Design review of a minibinder against Corynebacterium UPF0102 protein CBE74_07635

A helical tyrosine, flanked by leucines and basic side chains, marked the site on UPF0102 protein CBE74_07635 from Corynebacterium. Against it sat a 71-residue minibinder.

Target sequence: MKATSSHAPTHGQHPQHLVLGKEGEKIAAQWYQAKGYAVVERNALFPIGELDLVLEAPDGCLVFVEVKTRSTPLYGVGEAITAKKLRKMRKAAYLWLQDKRWLDIRFDAIVVCIARDSSVQITCYEGIDRGAC

Starting binder: MSEIPRVILEELPEERDEGSYEGIREMQEAHERAIERLEAIGSPQARRLASLMREDGKRVFSELARALRAQ

The two are predicted to dock like this:
């Protein structure tokens, strides 16, 4: 960008992180609900971290979801959940589960890209804790 | 704080080096200690969580070792 006009047609580079994140979470929840999942809890907070979404799958499996929201379509193949982040999620899940009666759990990551033209792209990484399963 | 959250918070620190076999082993040992303490509590809730964590541990540490070998 070299023009002093500063109104070059490039864009959407000023994401409102709090607003974008809330929108991404809402979109993620709706995406799962359309597939028959039920939302059990949102934004469960613990001293060591947060669980973005807690869902129940149609088969009764409890699913803990990390929601990543982006404002640009990136070559973010490396946006997958790191092992460190998964460990933090698992610790928070154990705290969440301490007084509940669930038999099976799963961890997902979902990337919601809301482009500046308002188009939405969703990439779901289902079962990030299970590898080949 | 009740017994179960205390075990989870005390035994499972989030800071470990997952890029080395030593770090993975330390995490595995901590995971096993947490399970043992939960089993010692003996309540239905603690036993169920320990059982779940035992199954999780099998997947977690197998995947970490596989990822390290694939580098």
């Amino acid at each position: 960008m070299k023009a002093t006009s500063s109104h070059a047609p490039t864009h959407g580079q000023h994401p409102q992180h709090l607003v974008l994140g809330k929108e991404g979470e809402k979109i993620a929840a709706q995406w799962y609900q359309a597939k028959g999942y039920a939302v059990v809890e949102r934004n469960a907070l613990f001293p060591i971290g947060e669980l973005d979404l807690v869902l129940e799958a149609p088969d009764g499996c409890l699913v803990f979801v990390e929601v990543k929201t982006r404002s640009t379509p990136l070559y973010g193949v490396g946006e997958a959940i790191t092992a460190k982040k998964l460990r933090k999620m698992r610790k928070a899940a154990y705290l969440w589960l301490q007084d509940k009666r669930w038999l099976d759990i799963r961890f997902d990551a979902i990337v919601v890209c809301i482009a500046r033209d308002s188009s939405v792209q969703i990439t779901c990484y289902e079962g990030i804790d299970r590898g080949a399963c | 704080m009740s017994e179960i959250p205390r075990v989870i918070l005390e035994e499972l620190p989030e800071e470990r080096d997952e890029g080395s076999y030593e770090g993975i082993r330390e995490m595995q040992e901590a995971h096993e200690r947490a399970i043992e303490r939960l089993e010692a509590i003996g309540s239905p809730q603690a036993r169920r969580l320990a059982s779940l964590m035992r199954e999780d541990g099998k997947r977690v540490f197998s995947e970490l070792a596989r990822a390290l070998r694939a580098q």

That tyrosine, target Y94, met all three binder helices. Every structure and every shift in binding described here came from computation, not experiment. Each candidate was built on and compared with the reference, meaning the best design up to that point.

1. E18M and L52A replaced a loop glutamate salt-bridged to target R87 and a helix 3 leucine lying against target Y94, L97 and I105. When both went into the binder, predicted affinity fell sharply. No reliable pose emerged, and the cost could not be divided between the lost charge and the lost bulk.

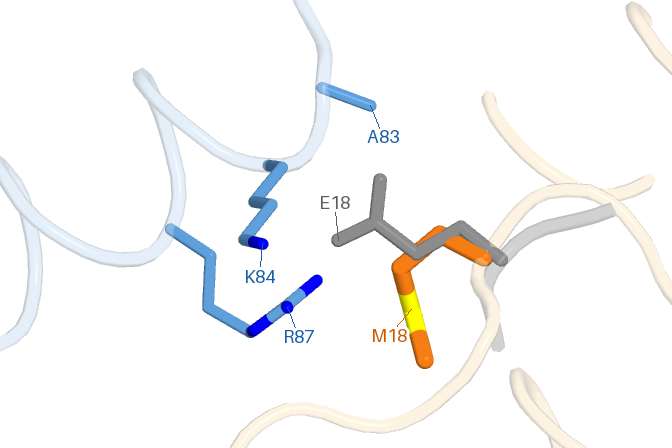
E18M is overlaid on the reference pose near target K84 and R87, with the old side chain gray, the new one orange and target residues blue. Here and below, any dashes link polar atoms that lie close in one sampled model; some don't hold up in repeat predictions, and the text doesn't count them.

2. E18M was next paired with D56N, in helix 3, where the aspartate formed a salt bridge with target R90 and a hydrogen bond with target Y94. Carrying both, the binder was predicted to attach far less firmly. Its placement was uncertain, plausibly because two acids facing target arginines had been neutralized together.

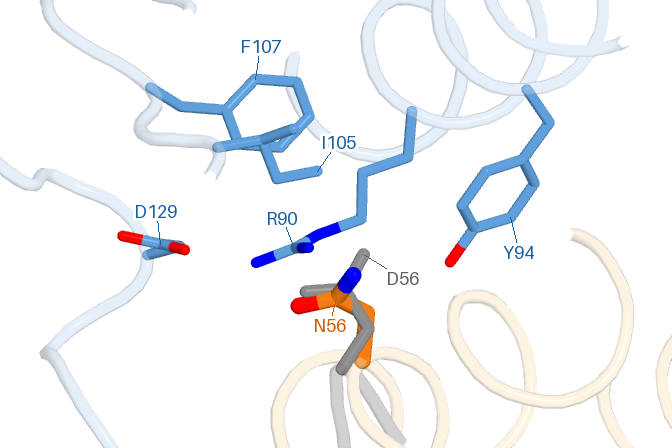
D56N is shown with target R90, Y94 and D129.

3. L9V shortened a helix 1 side chain that touched target I48 and L95. With it, the binder was severely impaired in modelled binding. No dependable complex resulted; valine may have fallen short of this hydrophobic patch, and it also suits helices less well.

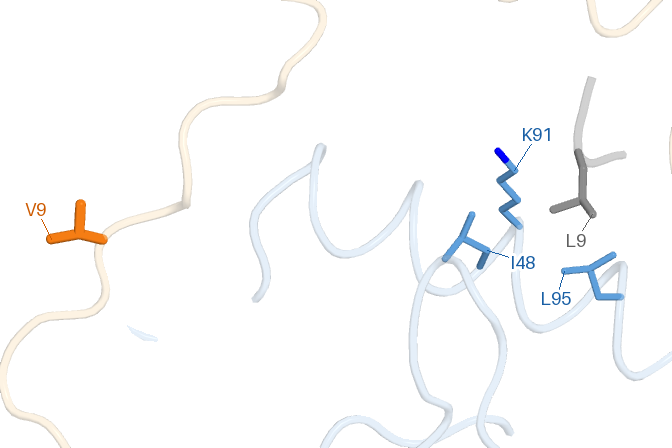
L9V is overlaid on the reference pose near target I48, K91 and L95.

4. I8F and L12E altered a helix 1 isoleucine touching target K91, Y94 and L95, and a loop leucine touching the first two. The result was a far looser predicted binder than the reference, with no trustworthy pose. Crowding by the ring or a charge against nonpolar surface could have been responsible.

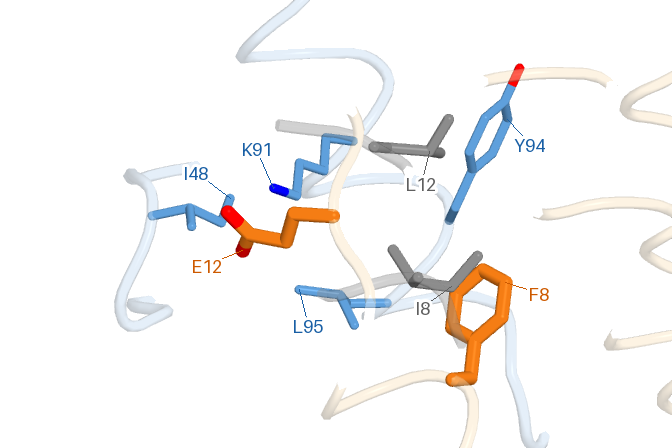
I8F and L12E are overlaid on the reference pose near target K91, Y94 and L95.

5. R48K changed a helix 3 arginine hydrogen-bonded to the backbone of target K100, while L52G removed the leucine beside target Y94. With these in place, computed affinity dropped steeply. The binding geometry was unresolved. Glycine probably cost both packing and helix stability, though the lysine may have contributed.

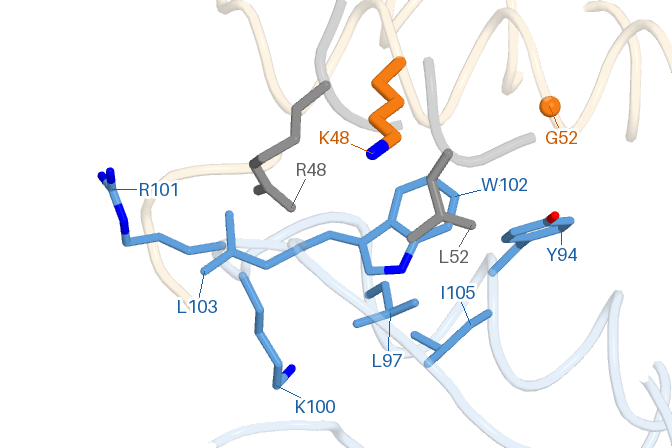
R48K and L52G are shown with target Y94, L97, K100 and I105.

6. R16Q replaced a loop arginine that grazed target R87, and R48E reversed the charge beside target K100 and R101. This candidate was expected to attach more firmly and became the reference. Binder Q16 settled against target R87, while binder E48 kept contact with target R101 but lost the backbone hydrogen bond. Binder R59 gained a salt bridge to target D104. Less positive charge near a basic surface may have helped, but neither change was tested alone.

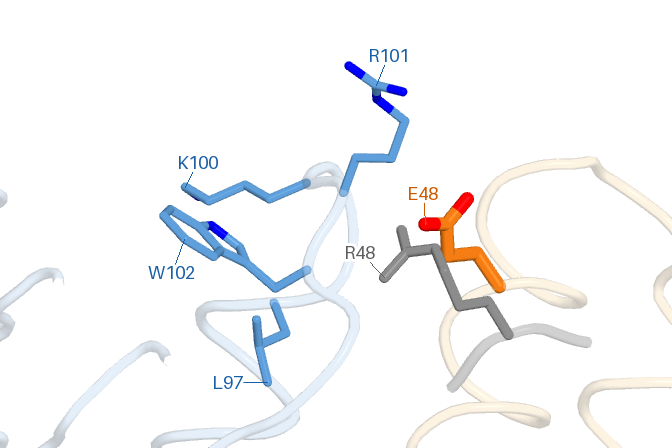
R48E is shown with target K100, R101 and W102.

7. M27Y exchanged a helix 2 methionine resting on target R87. Carrying it, the binder was greatly impaired in predicted binding relative to the new reference. It could not be placed reliably, perhaps because a rigid ring did not fit where a flexible chain had.

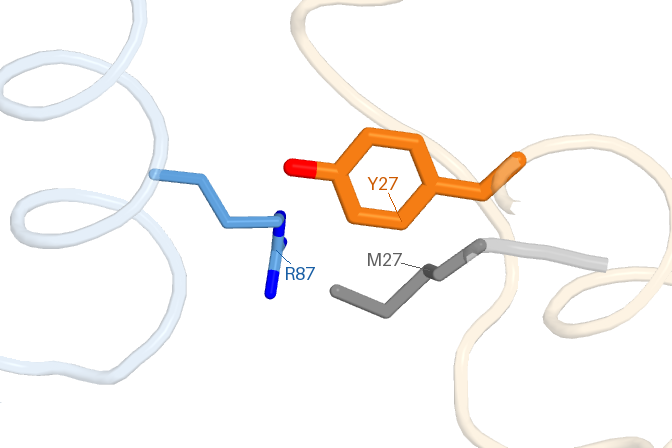
M27Y is shown with target R87.

8. L52A, now alone, trimmed the leucine that touched target L97, W102 and I105 in this reference. The model made it a looser binder. The alanine held no lasting contact, and new packing elsewhere apparently did not compensate, suggesting that this patch needed leucine's reach.

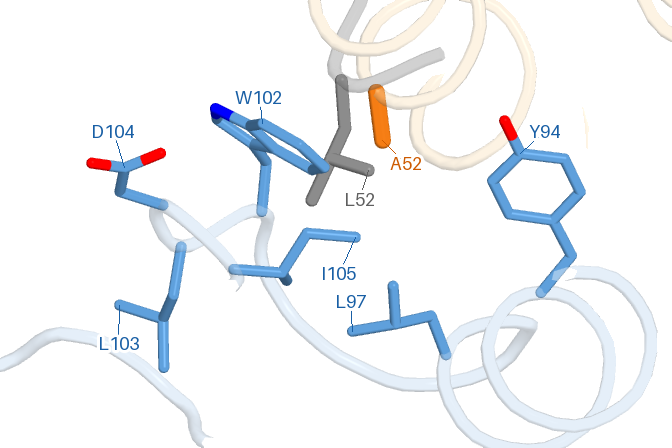
L52A is shown with target L97, W102 and I105.

9. I8F, also alone, enlarged the side chain against target Y94 and L95. When it went in, predicted affinity fell heavily. No credible pose remained. Phenylalanine was therefore damaging without L12E, probably because the space was too tight for it.

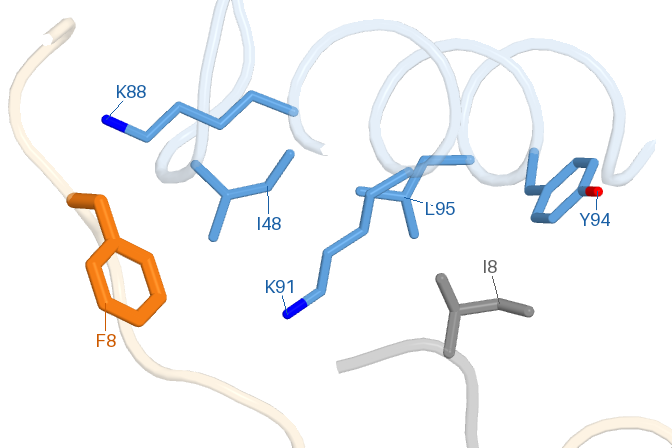
I8F is overlaid on the reference pose near target Y94 and L95.

10. R59A removed a helix 3 arginine that paired with target D104 but also lay near the like-charged target R130. The binder was predicted to hold on far less firmly. With no reliable structure the cause was uncertain, but the arginine's favorable contacts seemed to outweigh any repulsion.

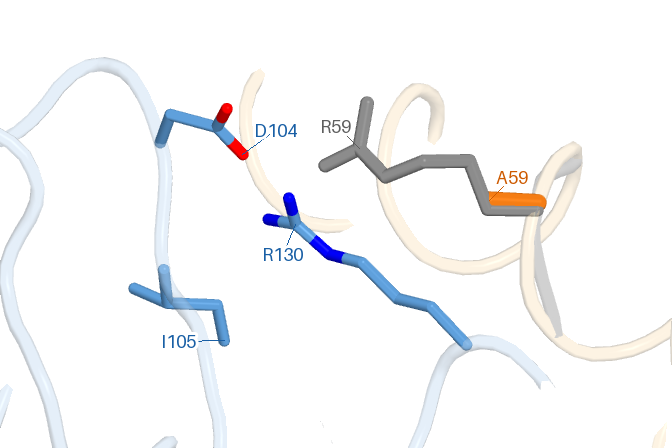
R59A is overlaid on the reference pose near target D104 and R130.

11. I4L and E48V changed a helix 1 residue touching target Q98 and the glutamate beside target R101. Carrying them, the binder was impaired in computed binding. Both new side chains kept the same partners, so the contacts did not explain the loss.

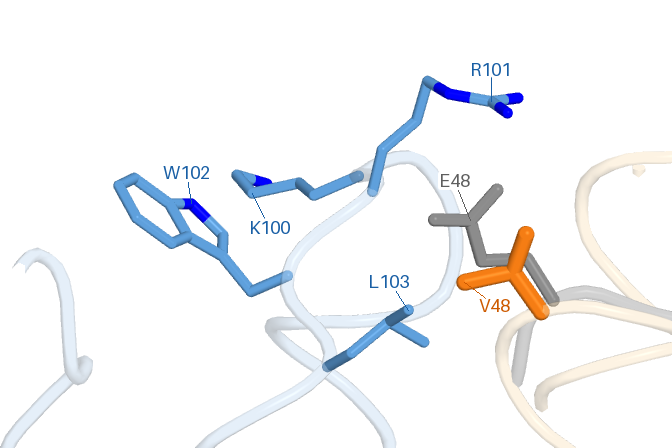
E48V is shown with target K100, R101 and W102.

12. E48R restored the arginine beside target R101, and E55R replaced a helix 3 glutamate with no stable target contact. The result was a tighter predicted binder, which became the reference. Binder R55 hydrogen-bonded to the backbone of target L103, while binder R48 lay against target R101 despite their like charges. The new bond may have helped, although the two changes were not separated.

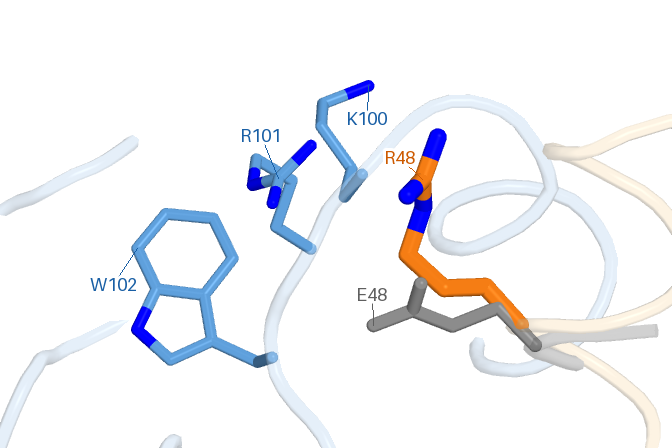
E48R is shown with target K100, R101 and W102.

13. E14I and E18D altered two loop glutamates that engaged target R87, through a backbone hydrogen bond and a salt bridge respectively. With both introduced, modelled affinity fell. Binder I14 kept the backbone bond and touched target K84, K88 and K91, but binder D18 lost the bridge. Aspartate was possibly too short, though removing the other acid could also have mattered.

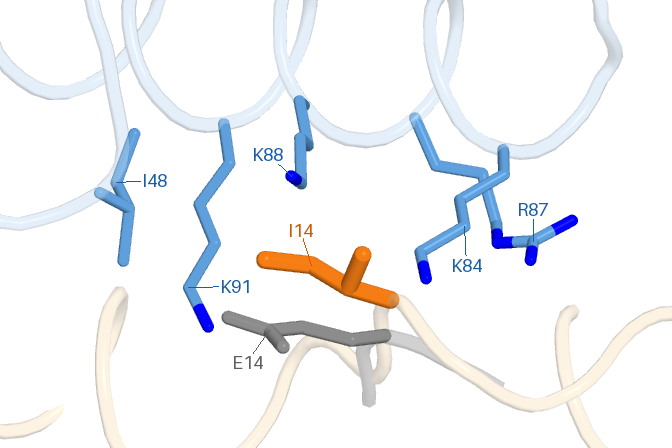
E14I is shown with target K84, R87, K88 and K91.

14. P5A replaced a helix 1 proline that leaned on target Q98. Carrying it, the binder was predicted to attach far more firmly, and it became the reference. The alanine only brushed target L95 and Q98, but binder S2 gained a hydrogen bond to target Q98, and binder L9 and E14 reached target P47 and I48 respectively. The benefit was probably indirect, with alanine letting the helix seat better.

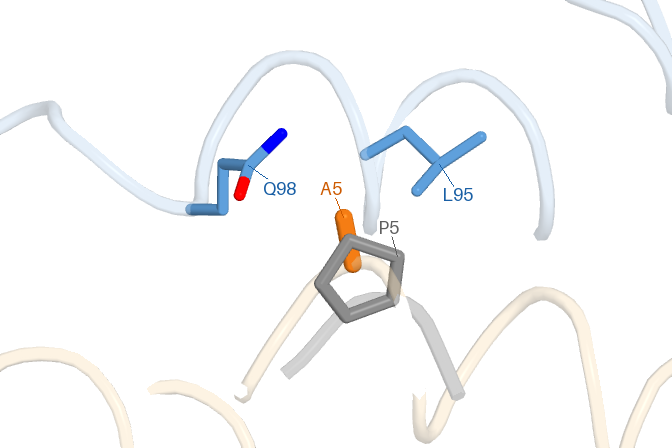
P5A is shown with target L95 and Q98.

15. L9W and L52F enlarged two leucines, the first touching target P47, I48 and L95, the second target Y94, W102 and I105. Predicted binding was impaired. The pose shifted: binder W9 retained only target I48, binder F52 traded target W102 for L97, and hydrogen bonds to target Q98 and K91 disappeared. Either ring, or both, may have displaced the binder.

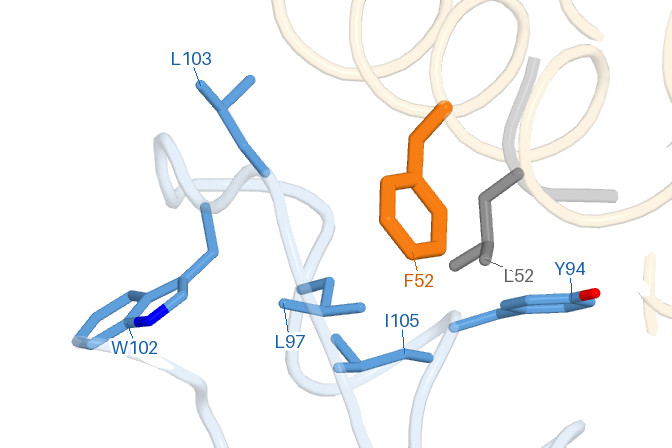
L52F is shown with target Y94, L97, W102 and I105.

16. L12F changed the loop leucine against target K91 and Y94. The candidate was computed to be about as tight a binder as the reference, which was retained. Phenylalanine kept both partners, although neighboring loop residues lost backbone hydrogen bonds to target K91. The loop seemed able to accommodate a ring without profiting from it.

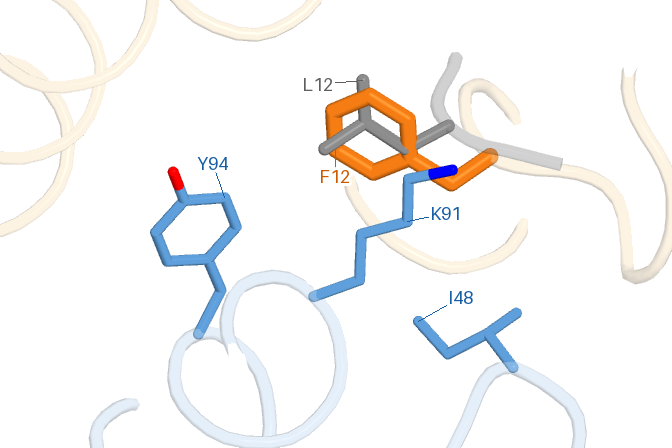
L12F is shown with target I48, K91 and Y94.

The best design was candidate 14, predicted to bind far better than the start and modelled with a confident interface. It carried P5A, R16Q and E55R, with binder position 48 back at arginine.

Final binder: MSEIARVILEELPEEQDEGSYEGIREMQEAHERAIERLEAIGSPQARRLASLMRRDGKRVFSELARALRAQ

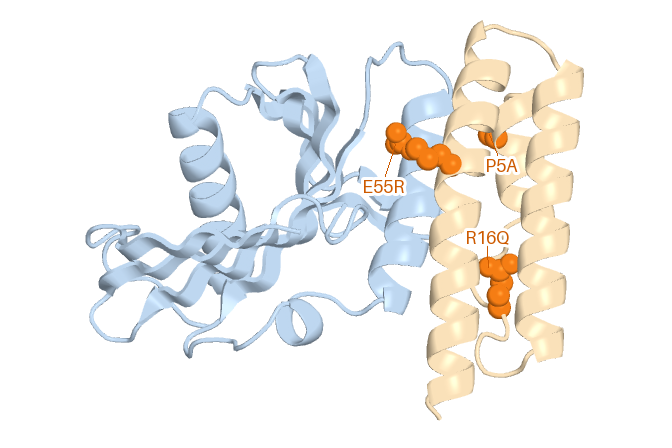
The final complex is shown with the target pale blue, the binder pale orange and side chains that differ from the start as orange spheres.

The predictions favored a binder that surrounded target Y94 and its hydrophobic neighbors with medium-sized nonpolar side chains: binder I8, L9, L12 and L52, supported by the unvaried L49 and M53. Size mattered in both directions. Shrinking binder L9 or L52 was disfavored, as were rings at positions 8 and 27, or at 9 and 52 together, whereas position 12 tolerated phenylalanine. Alanine was strongly preferred to proline at binder position 5.

Around that core, the favored design placed binder acids against target bases: E18 with R87, D56 with R90, and E15 with K84 and K88. Binder arginines R48, R55 and R59 met target backbone groups or target D104. Of these charged positions, only R59 was tested alone, and the preference at position 48 remained unresolved. The predictions argued against truncating binder R59 and, less directly, against neutralizing or shortening the acids that faced the target's basic helix.